# Side-chain swaps in a minibinder against a GIY-YIG domain-containing protein

Target, a GIY-YIG domain-containing protein from Methanobacteriaceae (possibly one domain of it): MKGNKMEIPDKGNYCLIIKMKNDCTIKIGAKGNIDFKKGYYVYVGSALGTLSNRIKRHLSNDKKKHWHVDYLLLNKNTEIKEVIYTYCTKKIECNIAYNIQEDATNYIESFGCSDCKCMSHLYYFNNYTDALNSSINSYKKINYKPYTWF

Starting binder, 65 residues: MSLIEKQIKYLEKEIEFLDKQIEYLKKKGSKSDNKAFYKAMVTMLHMIQDILNYIIDKLKKELKQ

The two are predicted to dock like this:
């Protein structure tokens, strides 16, 4: 059989680099009101269904509030500035989160981690370049190739 | 408004200008054969914004003294 071409499954893990334009308080579903500082947040997630569609959904403002991160992303003070992602069929988001935790200035406790042992999937950085570098290196440290969406 | 407050507002305005340049470069980069060049330029502008925000933070601390 000739004509098989190697295709990378559209599955994997991602980091959203989210700019918080101002200090603000946001109601995050059942977690209630959470205070956010101006700066940058890195959200870690996975999409073992369809990675590209998940990322496009996070970039869209036309969506219902389903996940904790939806409440954050639909707030007027936030904007996704970059997406770092990798293709893999394994759910490695906790490994990525642990690697980012080592570099982060702070975190939002128990954000987006109802089914894992991570302290959080949302980490805070004072500046963009630290958030970007930590996200890229979080994949490299475990031998996954980081891609950037923008 | 104090002199320091005026300087903070000016720096915030420069950050907004850089936001517009970043969006322009992202759009231009998405259509380019040299995506890596535009990504590097965007990263550089973000580094400049990081410096400006650091200066703003220092000025805000001066206001509170």
């Amino acid at each position: 059989m000739k004509g098989n071409k190697m295709e990378i499954p559209d599955k994997g893990n991602y980091c959203l680099i989210i700019k918080m334009k101002n200090d603000c308080t946001i109601k995050i579903g059942a977690k209630g009101n959470i205070d956010f500082k101006k700066g940058y947040y890195v959200y870690v997630g996975s999409a073992l269904g369809t990675l590209s569609n998940r990322i496009k959904r996070h970039l869209s403002n036309d969506k219902k509030k389903h996940w904790h991160v939806d409440y954050l992303l639909l707030n007027k003070n936030t904007e996704i500035k970059e997406v770092i992602y990798t293709y893999c069929t394994k759910k490695i988001e906790c490994n990525i989160a642990y690697n980012i935790q080592e570099d982060a200035t702070n975190y939002i406790e128990s954000f987006g981690c109802s089914d894992c042992k991570c302290m959080s999937h949302l980490y805070y950085f004072n500046n963009y370049t630290d958030a970007l570098n930590s996200s890229i290196n979080s994949y490299k440290k475990i031998n996954y190739k980081p891609y950037t969406w923008f | 408004m104090s002199l320091i407050e005026k300087q903070i507002k000016y720096l915030e305005k420069e950050i907004e200008f850089l936001d517009k340049q970043i969006e322009y470069l992202k759009k231009k980069g998405s259509k380019s054969d040299n995506k890596a060049f535009y990504k590097a330029m965007v990263t550089m502008l973000h580094m400049i914004q990081d410096i400006l925000n650091y200066i703003i933070d220092k000025l805000k601390k001066e206001l509170k003294q």

The target site spans strands (K19, Y40, E79, I80, K81), a helical patch (Y128, T129, L132) and loops (K38, N127, T148, W149, F150). The binder's first helix presents D19, E23 and K26, mainly to the strands. Its second presents K39, H46, M47, D50 and K60 to the loops and helical patch.

All structures and binding outcomes here are computed, and none is measured. Each mutant is built on the baseline, the best design so far. Below, residues belong to the binder unless labelled as the target's.

## Mutant 1: D19N, K26Q, K39R

With D19N, K26Q and K39R in place, the binder is predicted to hold the target more loosely. In the baseline, D19 forms a salt bridge with target K19. K26 and K39 hydrogen-bond to the backbone of target K81 and T148 respectively, and both lie against target F150. The swaps remove two charges and enlarge a third group, but the mutant cannot be placed reliably, so the cause is unresolved. The baseline stays.

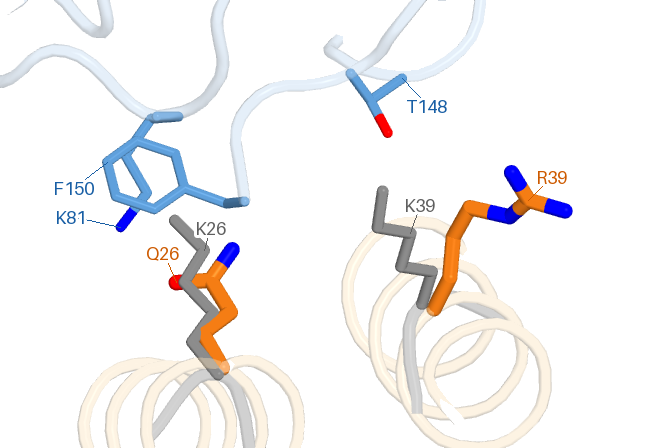
K39R and K26Q overlaid on the baseline pose near target K81, T148 and F150, with old side chains gray, new ones orange and target residues blue. In every panel, a dashed line is a polar contact in that particular model; a bond that most other predictions lack is treated as absent in the text.

## Mutant 2: D19Q, M47V

Logged D19Q and M47V. Predicted affinity: worsened. Glutamine lacks the charge that pairs D19 with target K19, and valine is shorter than the methionine resting on target T129. Either could matter, as the new pose is uncertain. Neither swap is kept.

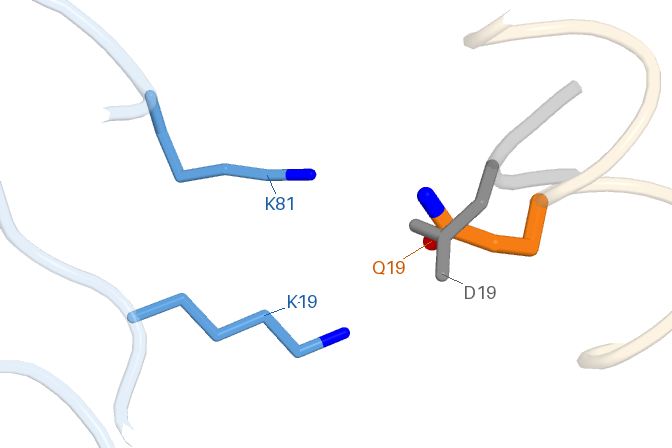
D19Q beside target K19 and K81.

## Mutant 3: K26D, A40E, H46Q

Per the model, K26D, A40E and H46Q together probably impair recognition. Aspartate cannot donate K26's hydrogen bond to the target K81 backbone, and glutamine lacks the ring that H46 sets against target Y128. A40 has no lasting contact to lose. No dependable pose emerges, and the swaps are dropped.

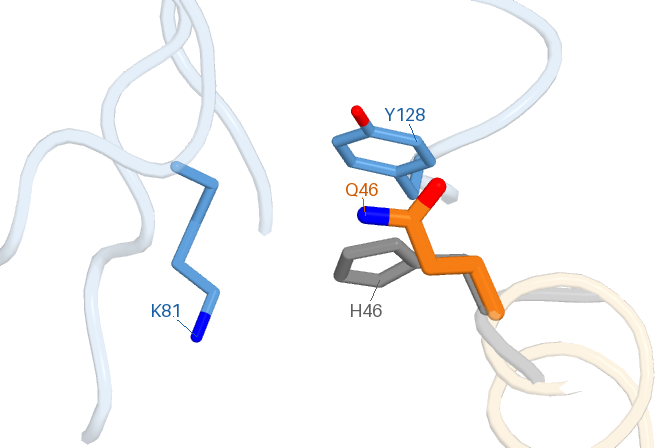
H46Q overlaid on the baseline pose, with target K81 and Y128.

## Mutant 4: K39P, H46F

The K39P, H46F mutant performs worse than the baseline in the prediction. Proline gives up K39's hydrogen bonds to target T148 and may distort the second helix. Phenylalanine offers target Y128 a ring, but without histidine's polar nitrogens. The new contacts are unresolved, and the baseline holds.

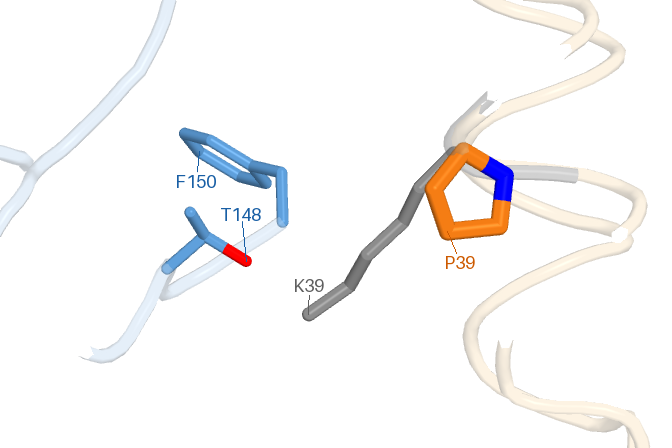
K39P overlaid on the baseline pose, with target T148 and F150.

## Mutant 5: D19S, K39R, M47V

Once D19S, K39R and M47V are introduced, modelled binding is looser. Serine cannot form the salt bridge to target K19, arginine may fit less well by target T148 and F150, and valine may suit the helix less than methionine. With no reliable pose, these remain guesses. All three are discarded.

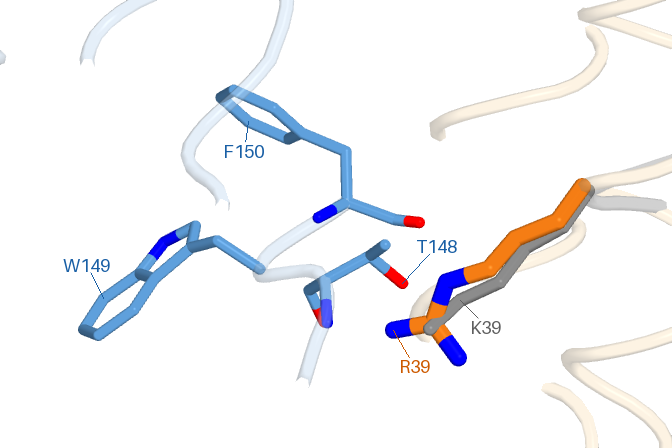
K39R overlaid on the baseline pose, with target T148, W149 and F150.

## Mutant 6: T43F, M47A

Logged T43F and M47A. Predicted affinity: improved. On the second helix, T43 only grazes target L132, whereas F43 sits against both target T129 and L132. One turn along, A47 retains little of methionine's contact with target T129. A larger nonpolar group at 43 plausibly covers this patch better, perhaps with alanine making room. The pair enters the baseline.

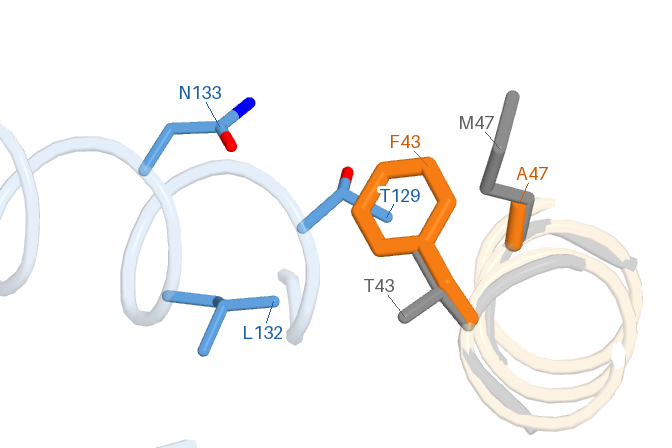
T43F and M47A beside target T129, L132 and N133.

## Mutant 7: D19F, E23D

Per the model, D19F with E23D probably impairs recognition severely. D19 now bridges target K19 and K81, and phenylalanine can pair with neither charge. E23 also bridges target K81, which a shorter acid may not reach. The mutant has no trustworthy placement and is set aside.

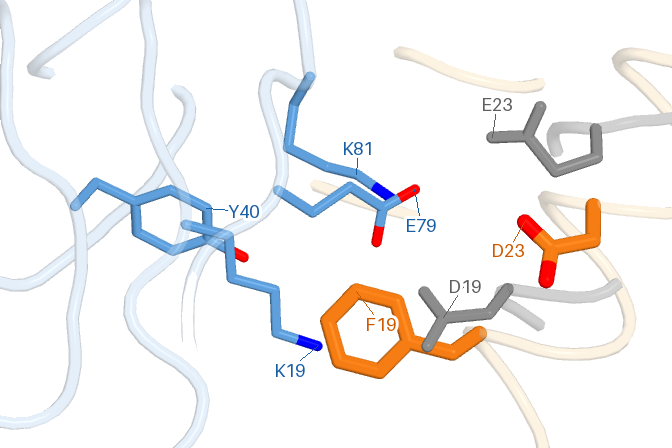
D19F and E23D among target K19, Y40, E79 and K81.

## Mutant 8: K26M, F43L

The K26M, F43L mutant is predicted to perform far worse than the baseline. Methionine removes K26's like-charge pairing with target K81, but also the amine that bonds to that residue's backbone. Leucine reshapes the group covering target T129 and L132. The pose is uncertain and the effects cannot be separated. Neither swap carries forward.

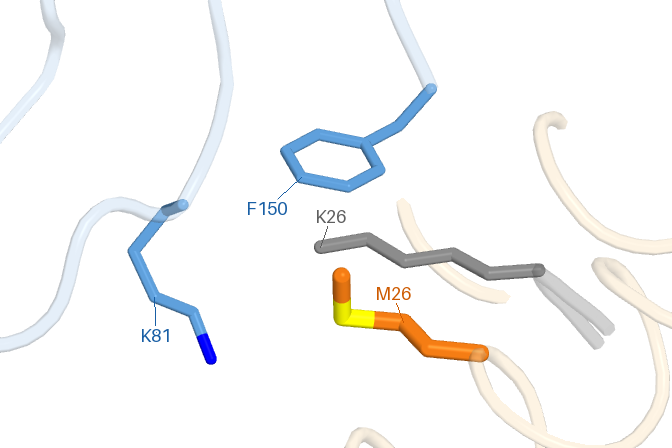
K26M beside target K81 and F150.

## Mutant 9: F43I

With F43I in place, the binder is predicted to bind more tightly. Phenylalanine contacts target T129 and L132, while isoleucine keeps only the latter, so the contacts alone do not explain the gain. A compact, branched side chain may simply fit the leucine better. I43 joins the baseline.

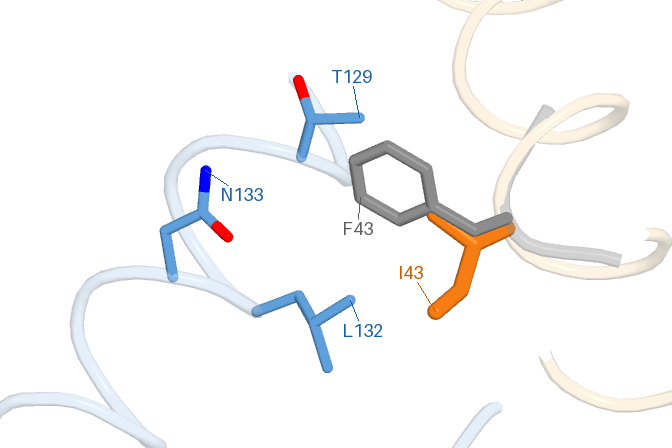
F43I beside target T129, L132 and N133.

## Mutant 10: K26E, H46F

Logged K26E and H46F. Predicted affinity: sharply worsened. Glutamate might seem a good partner for target K81, but it cannot replace K26's backbone hydrogen bond. H46 now nestles against target K81 and Y128, where a larger, nonpolar ring may fit poorly. No clear pose is found, and the baseline stands.

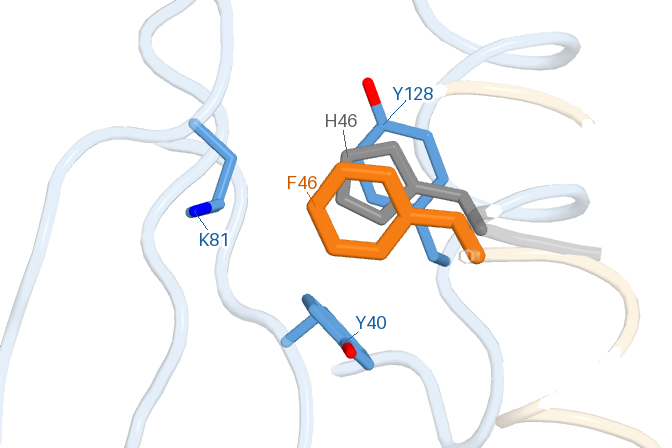
H46F beside target Y40, K81 and Y128.

## Mutant 11: D50E

Per the model, D50E probably impairs recognition greatly. D50 lies against target N127 and Y128, and hydrogen-bonds to the backbone of target Y128 and T129 and to that threonine's side chain. This resembles an acid capping the exposed amides at the start of a helix. Glutamate keeps the charge but adds a carbon, so exact reach seems to matter, though the mutant's pose is unresolved. D50 stays.

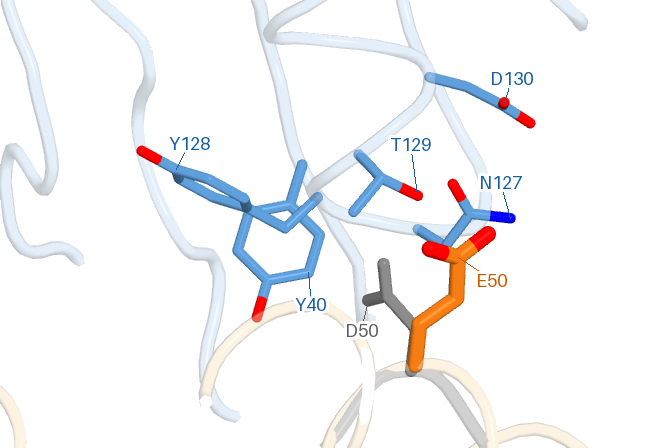
D50E overlaid on the baseline pose, with target N127, Y128 and T129.

## Mutant 12: S30W, D50H

The S30W, D50H mutant fares far worse than the baseline in the model. S30, on the first helix, has no persistent target contact. Histidine is unlikely to reproduce D50's hydrogen bonds to target Y128 and T129, making it the likelier cause, although the mutant cannot be positioned with confidence. Both swaps are dropped.

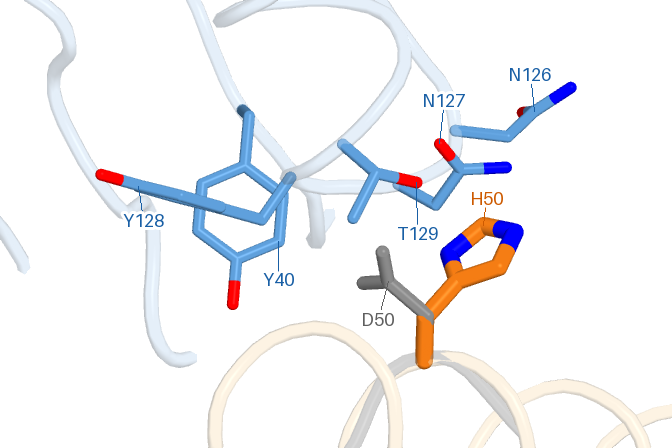
D50H overlaid on the baseline pose, with target N127, Y128 and T129.

## Mutant 13: K26E, H46Q

Once K26E and H46Q are made, binding is expected to be much looser. Both original residues touch target K81, with K26 also meeting target F150 and H46 meeting target Y128. Losing the amine and the ring together may undo this part of the interface. No settled pose results, and the baseline is unchanged.

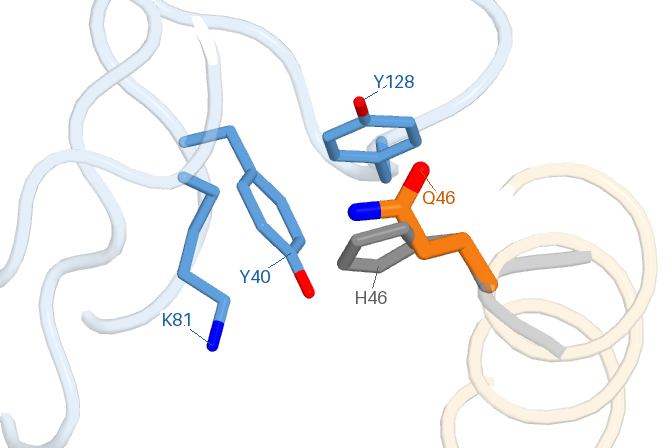
H46Q overlaid on the baseline pose, with target Y40, K81 and Y128.

## Mutant 14: H46K

Logged H46K. Computed affinity: much worse. A flexible, positive chain replaces the ring against target K81 and Y128. Lost ring packing and repulsion from the target lysine are both plausible, though the new geometry is unclear. This lone swap shows that position 46 matters in the model, and histidine stays.

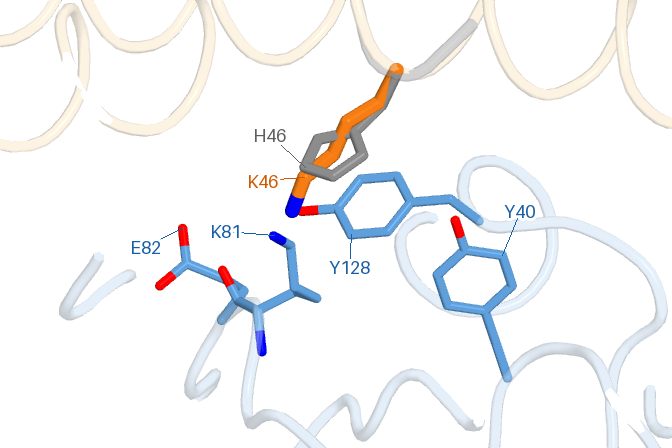
H46K overlaid on the baseline pose, with target Y40, K81, E82 and Y128.

## Mutant 15: Y10F, V42I, E62I

Per the model, Y10F, V42I and E62I together probably enhance recognition. None of the old residues holds a target contact, nor do F10 on the first helix and I62 on the second. I42, also on the second helix, just brushes target F150. That touch explains little, and effects on the binder's own fold may contribute. All three carry forward.

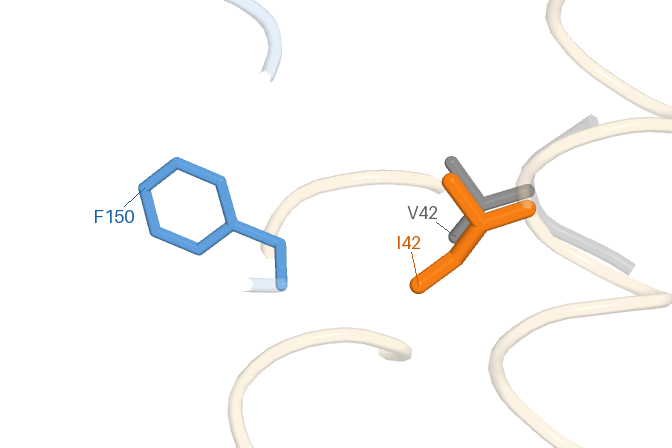
V42I beside target F150.

## Mutant 16: E16D, E23D

The E16D, E23D mutant is predicted to perform better than the baseline. Both swaps shorten acids on the first helix, and position 16 has no stable target contact either way. In this baseline E23 no longer bridges target K81, and both it and D23 sit near the like-charged target E79. A shorter acid might ease repulsion, but the contacts show no difference. Both swaps are kept.

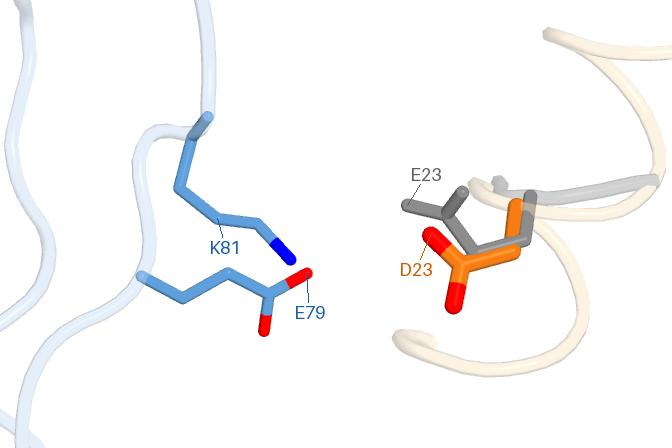
E23D beside target E79 and K81.

## Mutant 17: D23E, H46Q

With D23E and H46Q in place, predicted binding is far looser. The longer acid returns near target E79, and the ring against target K81 and Y128 is lost. Earlier results at 46 cast suspicion on H46Q, but it is not isolated and the pose is uncertain. The baseline is retained.

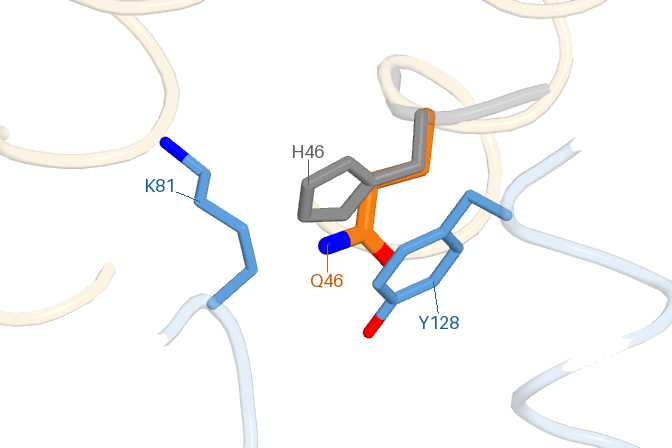
H46Q overlaid on the baseline pose, with target K81 and Y128.

## The final design

The best design is mutant 16, predicted to bind far better than the start. It carries Y10F, E16D, E23D, V42I, T43I, M47A and E62I.

Final sequence: MSLIEKQIKFLEKEIDFLDKQIDYLKKKGSKSDNKAFYKAMIIMLHAIQDILNYIIDKLKKILKQ

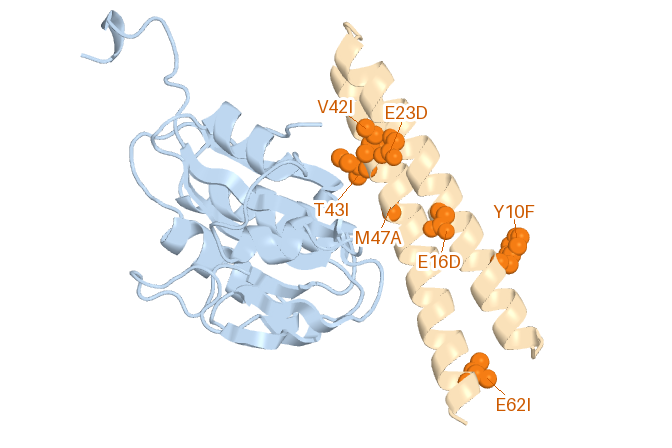
The whole final complex, with the target pale blue, the binder pale orange and side chains that differ from the start as orange spheres.

## What this target wants from a binder

The predictions favor a nonpolar contact set among closely fitted polar ones. Single swaps give the clearest evidence. Aspartate is preferred to glutamate at 50, against the backbone of target Y128 and T129. Histidine is preferred to lysine at 46, by target K81 and Y128. Isoleucine is preferred to phenylalanine at 43, on target L132.

Combined swaps suggest keeping an acid at 19 for target K19 and K81, and lysines at 26 and 39 to bond with the target backbone and flank target F150. D23, I42 and A47 appear in favored combinations, without individual credit. N53 hydrogen-bonds to target K38 in the final model and K60 lies near that same positive charge, but neither position is tested.

The predictions argue against replacing D19, K26, K39, H46 or D50, since every mutant that alters one loses ground. Charge alone is a poor guide here: a side chain that bonds to the target backbone also appears to need the right length and the right donor or acceptor.